Designing a minibinder against 4a-hydroxytetrahydrobiopterin dehydratase

Target, from Gammaproteobacteria: MECSPDGWSEELKGGVRVLTRTFEFANFAQAMAFAVHVGEAADAADHHPEINVSWGKVRVDWWSHDANGVTSRDIALAETTNRLYY

Starting binder, 85 residues: SRFLAELRAALRRMAELLARRLDLRIVEADEEALRYRFRTRRGWYMEFSAGDDEIDEAIERGDPEIVRARYPEEEVRRTLRELEQ

Folding the sequences together gives this model.
Amino acid sequence: MECSPDGWSEELKGGVRVLTRTFEFANFAQAMAFAVHVGEAADAADHHPEINVSWGKVRVDWWSHDANGVTSRDIALAETTNRLYY
Amino acid sequence: SRFLAELRAALRRMAELLARRLDLRIVEADEEALRYRFRTRRGWYMEFSAGDDEIDEAIERGDPEIVRARYPEEEVRRTLRELEQ
């Protein structure tokens, strides 16, 4: 069993384990800028999460399709995502 | 209602400003659902939406009270001003 990074939880979406976290912001502009930074990290790793931006919130879901779940790469990227927020 | 129409217009403007500021391309726009989908330079997607299940239901029913409580006009205008800077 792998430990989830701080603030992240595991959920089942369509029977697939995903790491998910919702980050909070003061406005849409800050939320969107964060989402873009997460996307840039995903591009650098050649591995992409699902990102949903809403009013002052960004939900990020990490998982690996080829593993049908969460791998160490997803955990590392979730840790990177945390560092972008703090 | 006029409030909902004004909110839709404001969110469209926000999506346009965000796309320009962050160098994203809007590839899907559903103004009635307050949902926009962007494509990044690398060709993957992110979604901007103004609501959750409660807001989506309120918009569908045409009920402005819940939407106004969640998106007060003052906060919407402030957000637009910040994006326009």

The target site combines a largely hydrophobic helix face (F28, A29, M32, A33, V36), an exposed strand (E50 to S54) and loop residues such as W55. The binder pairs its third strand with the target's strand and rests its first and fourth helices against the helix face. All structures and outcomes here come from computation, not experiment.

1. Problem: What does F38G, in the binder's second strand, do?
Solution: Predicted binding is essentially unchanged. Glycine gives up the ring's contact with target M32, but the binder repositions and its R21 reaches that methionine, which may compensate. The starting design stays.

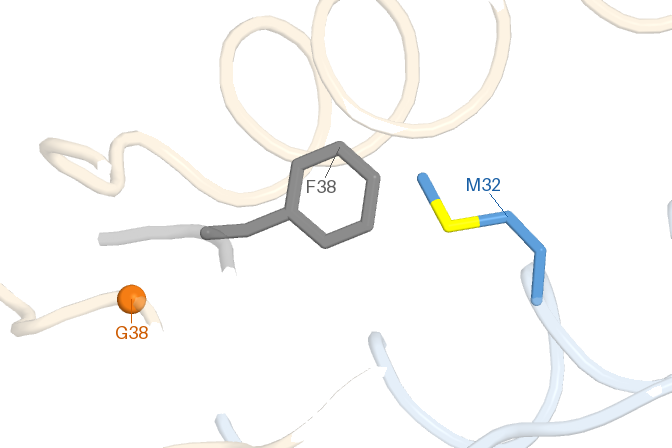
F38G beside target M32, with the old side chain gray, the new one orange and target residues blue. Throughout, dashed lines are the polar contacts of just the one model drawn; some don't hold up in repeat predictions, and the text doesn't count them.

2. Problem: How does E47T, in the third strand, fare?
Solution: It is predicted to be neutral and is not kept. A hydrogen bond to target N52 disappears, while backbone pairing extends from target V53 to I51, perhaps an even trade.

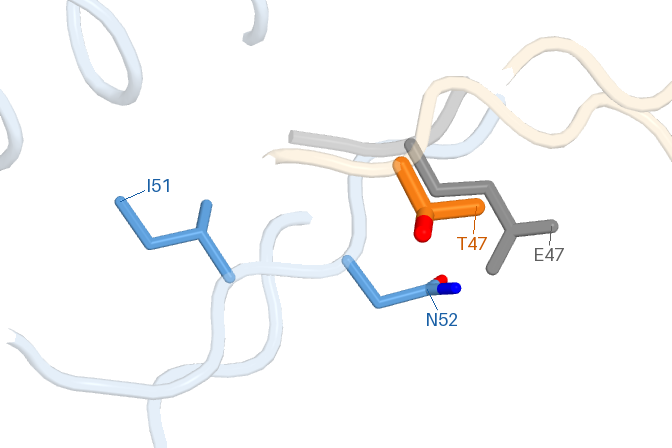
E47T with target I51 and N52.

3. Problem: What happens with L11F/E47N, in the first helix and third strand?
Solution: Predicted binding is improved, making this mutant the best design so far. N47 hydrogen-bonds to target E50 instead of N52, still touches N52, and pairs its backbone with I51 as well as V53. Binder L11 grazed target F28, whereas F11 makes no lasting contact. A short amide may suit the strand pairing, but neither swap is tested alone.

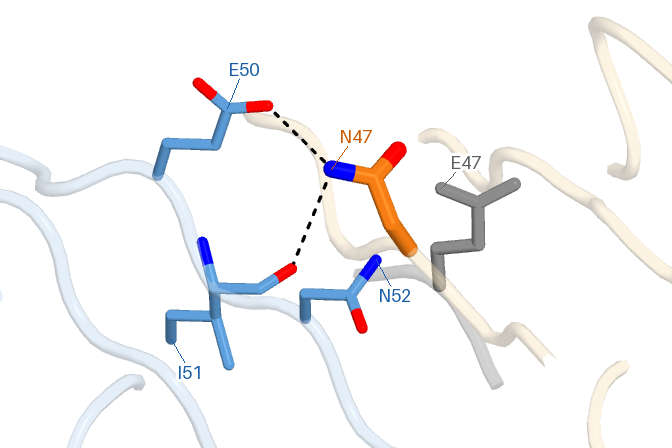
E47N with target E50, I51 and N52.

4. Problem: What follows from M46F, in the third strand?
Solution: The mutant is predicted to bind more weakly. Methionine lies against target M32, while the ring meets target A35, I51 and V53 instead. Binder S49 also loses its hydrogen bond to target N52. A flexible chain may fit better between the target's helix and strand, and M46 stays.

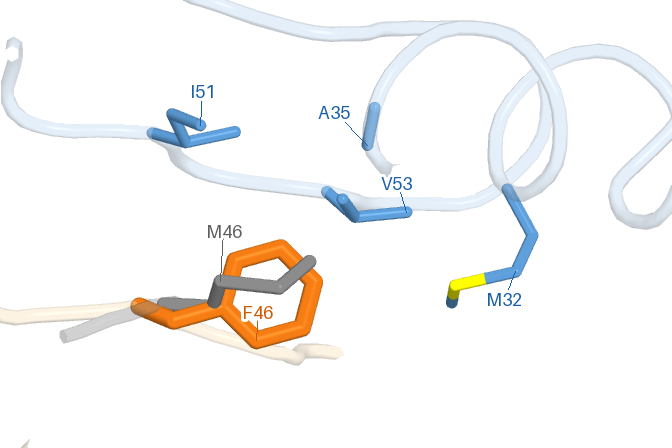
M46F among target M32, A35, I51 and V53.

5. Problem: How does V76L, in the fourth helix, compare?
Solution: The swap is predicted to be neutral and is dropped. Both side chains touch target W55, so the extra carbon seems to add little.

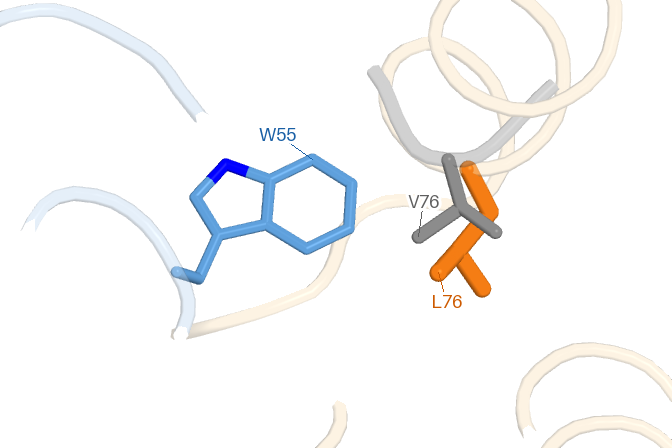
V76L beside target W55.

6. Problem: What is the effect of R70V, in the third helix?
Solution: Predicted binding is about the same, so R70 remains. Valine removes a positive charge near target K57 and only brushes target W55. Any repulsion from the arginine appears to cost little.

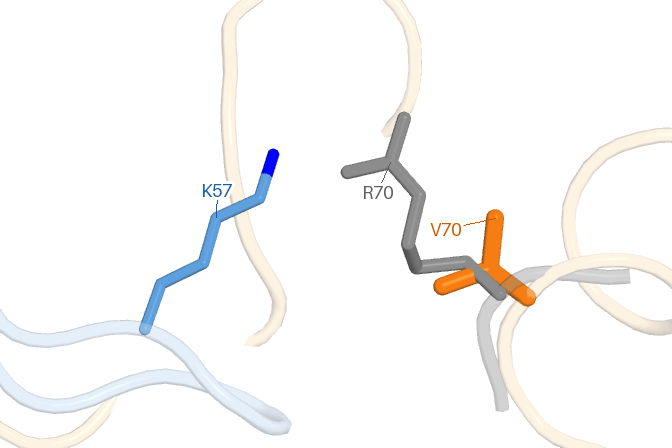
R70V near target K57.

7. Problem: What does E82L, in the fourth helix, do?
Solution: This mutant is predicted to bind far more tightly and becomes the best design so far. Glutamate hardly reached target A29, but leucine settles against M32 and A33, a nonpolar patch that plausibly prefers hydrocarbon to charge. The binder also moves, bringing its F11 onto target F28 and its R21 onto target V36, with a salt bridge to target E40.

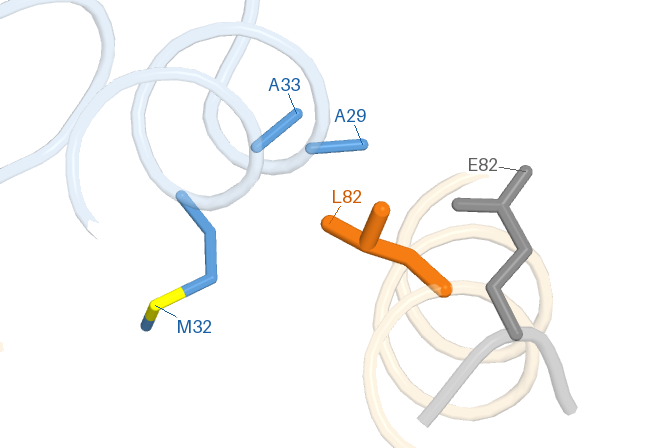
E82L with target A29, M32 and A33, the old binder overlaid on the new pose.

8. Problem: How does R21H, in the first helix, fare?
Solution: Predicted binding is greatly reduced, and R21 stays. Histidine keeps neither the contact with target V36 nor the bridge to E40, probably because it is shorter and mostly uncharged. As the binder shifts, its F11 leaves target F28 and its Y45 stops pairing with target I51.

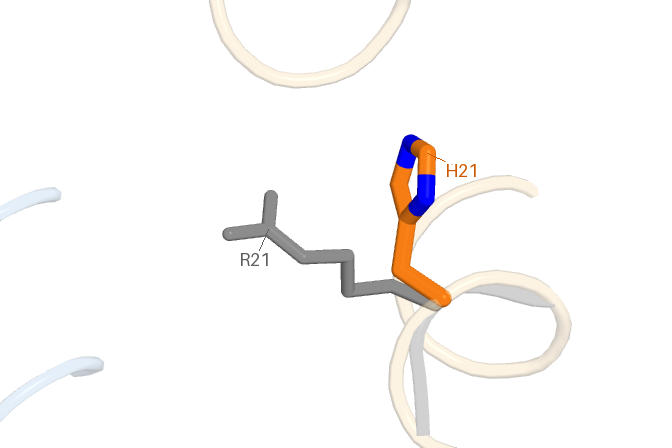
R21H, with the old binder overlaid on the new pose.

9. Problem: What happens with M46I, in the third strand?
Solution: It is predicted to be deleterious and is dropped. Methionine now rests on target I51, whereas isoleucine only skims I51 and V53. Like phenylalanine, this branched residue may adapt less readily to the space.

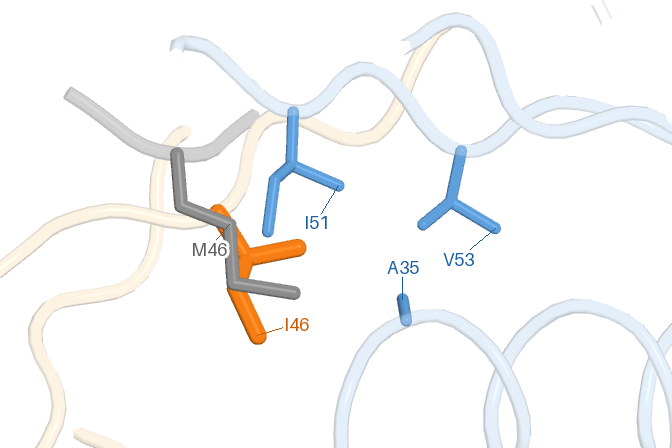
M46I with target A35, I51 and V53.

10. Problem: How does L83M, in the fourth helix, compare?
Solution: Much weaker binding is predicted, so L83 remains. The side chain trades target M32 for F28, binder E75 loses contact with target N27, and binder R70 loses its backbone hydrogen bond to target W55. Leucine's shape seems to matter beyond its hydrophobicity.

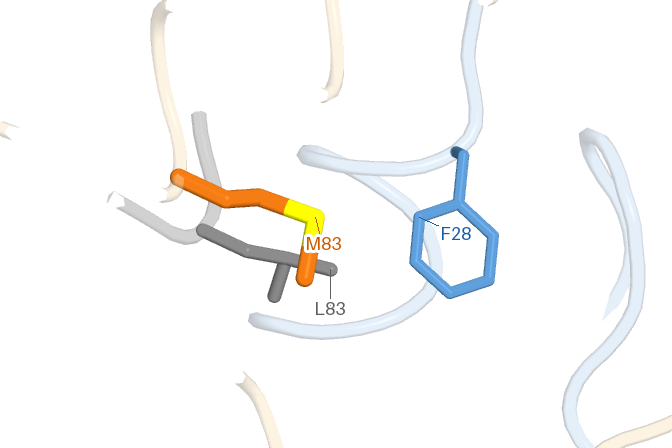
L83M with target F28, the old binder overlaid on the new pose.

11. Problem: What follows from N47Y/L83E, in the third strand and fourth helix?
Solution: The pair is predicted to be strongly deleterious and is not kept. Tyrosine preserves backbone pairing but touches target E50 and N52 without asparagine's hydrogen bonds. Binder residue 83 leaves target M32 and puts a charge against F28. The binder moves, and its R21 parts from target V36 and E40. Either swap could be responsible.

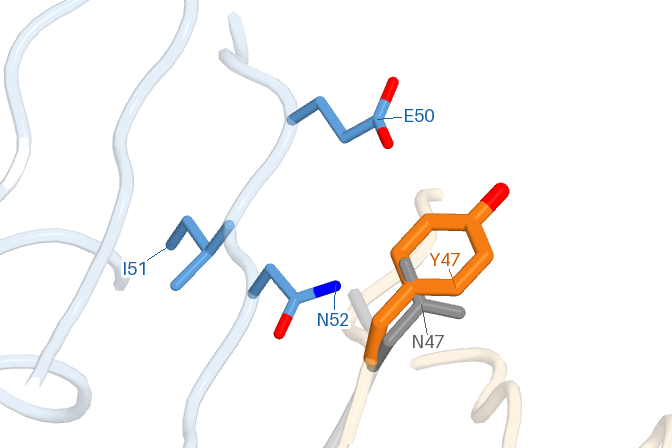
N47Y with target E50, I51 and N52.

12. Problem: What is the effect of E75L/L83D, both in the fourth helix?
Solution: Predicted binding is sharply reduced, and both swaps are dropped. Binder E75 hydrogen-bonded to the backbone of target F28 and A29, which leucine's side chain cannot do, and L75 meets target W55 instead. D83 has no stable partner where leucine covered target M32, and the binder changes position. Both losses may contribute.

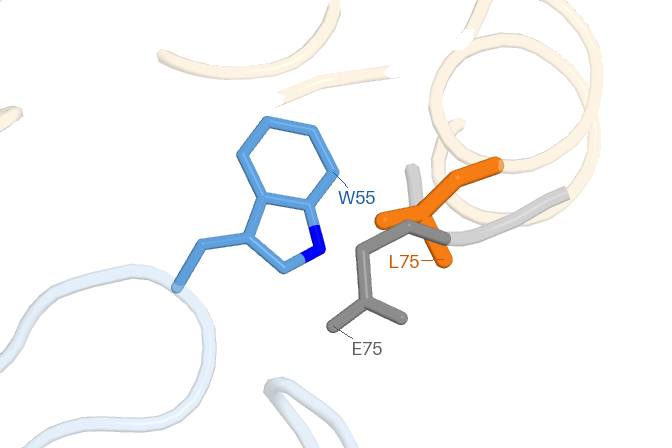
E75L with target W55, the old binder overlaid on the new pose.

13. Problem: What does A50F/L82N, in a loop and the fourth helix, do?
Solution: The mutant is predicted to bind far more weakly and is set aside. F50 loses alanine's faint contact with target W55, N82 lets go of target M32 and A33, and binder R21 no longer bridges to target E40. This fits a nonpolar preference at position 82, though A50F may share the blame.

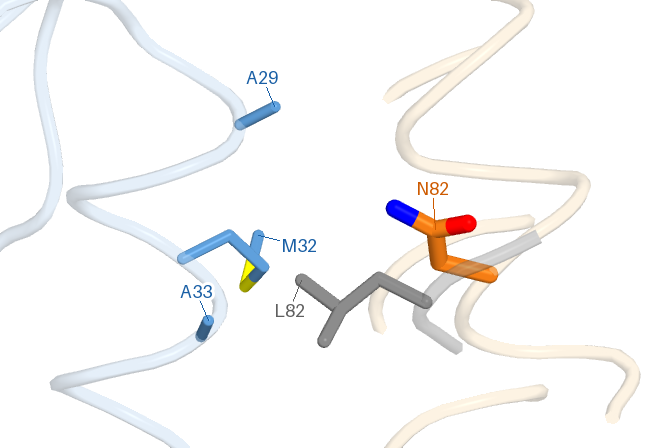
L82N with target A29, M32 and A33.

14. Problem: How does S49P, in the third strand, fare?
Solution: Predicted binding is reduced, so S49 stays. The backbone hydrogen bond to target V53 gives way to glancing contacts with F28 and V53. Proline lacks a backbone NH and fits strands poorly, a likely cause.

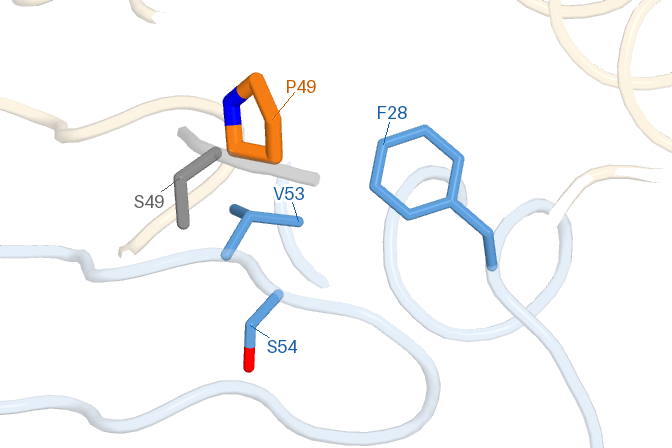
S49P with target F28, V53 and S54.

15. Problem: What happens with E75D/T79S, both in the fourth helix?
Solution: Together they are predicted to be deleterious, and neither is kept. D75 still touches target N27 but loses the hydrogen bonds to the F28 and A29 backbone. S79 only grazes target F28, A29 and M32, where threonine sat snugly. Each is one carbon smaller, so either may fall short.

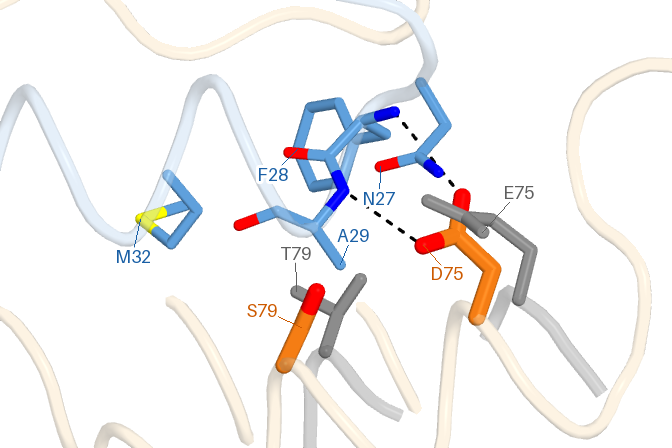
E75D/T79S with target N27, F28, A29 and M32.

16. Problem: How does M14V/R78M, in the first and fourth helices, compare?
Solution: Predicted binding is unchanged, and the pair is dropped. Binder position 14 exchanges a marginal contact with target F28 for one with M32. M78 leans on target A29 as arginine did, suggesting that this contact needs no charge.

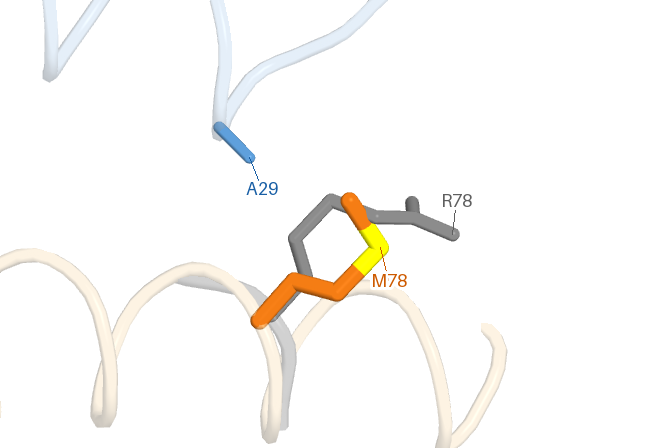
R78M beside target A29.

17. Problem: What follows from F48I, in the third strand?
Solution: The swap is predicted to be beneficial and is kept. Isoleucine holds the contact with target V53 and gives up M32. Beta-branched residues generally favor strands, but the contacts alone do not explain the gain.

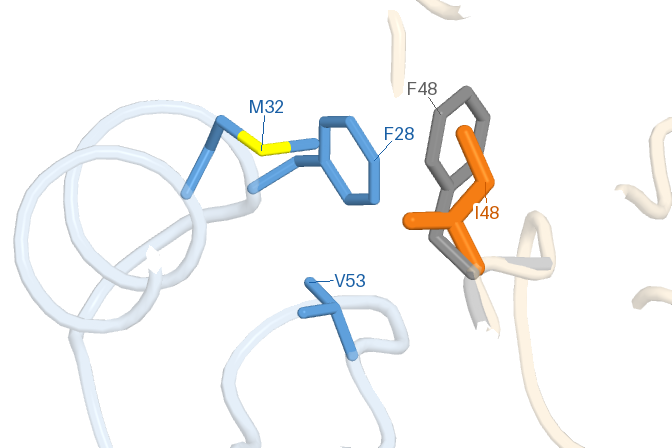
F48I with target F28, M32 and V53.

The best design overall, L11F/E47N/F48I/E82L, has a confidently modelled interface and is predicted to bind far more tightly than the start: SRFLAELRAAFRRMAELLARRLDLRIVEADEEALRYRFRTRRGWYMNISAGDDEIDEAIERGDPEIVRARYPEEEVRRTLRLLEQ

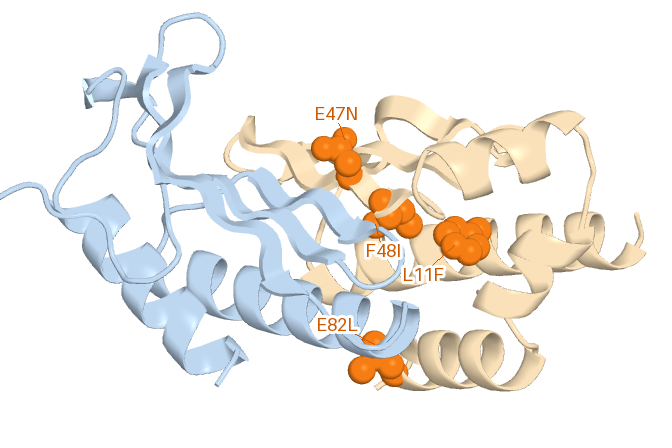
The final complex, with the target pale blue, the binder pale orange and side chains that differ from the start as orange spheres.

Against the target's helix face, the predictions favor close nonpolar packing: leucines at binder positions 82 and 83 over target M32, with binder T79 and F11 against target F28. At the edges they favor long charged side chains, with binder R21 reaching target E40 and probably binder E75 near target N27, although E75, T79 and F11 change only in paired swaps.

Along the target's strand, they favor unbroken backbone pairing with I51 and V53, supported by the binder's flexible M46, branched I48 and, less certainly, hydrogen-bonding N47. Binder positions 14, 38, 70, 76 and 78 tolerate the swaps tried. The predictions argue against proline at 49, histidine at 21, phenylalanine or isoleucine at 46, methionine at 83 and, judging from paired swaps, polar or acidic residues at 82 and 83.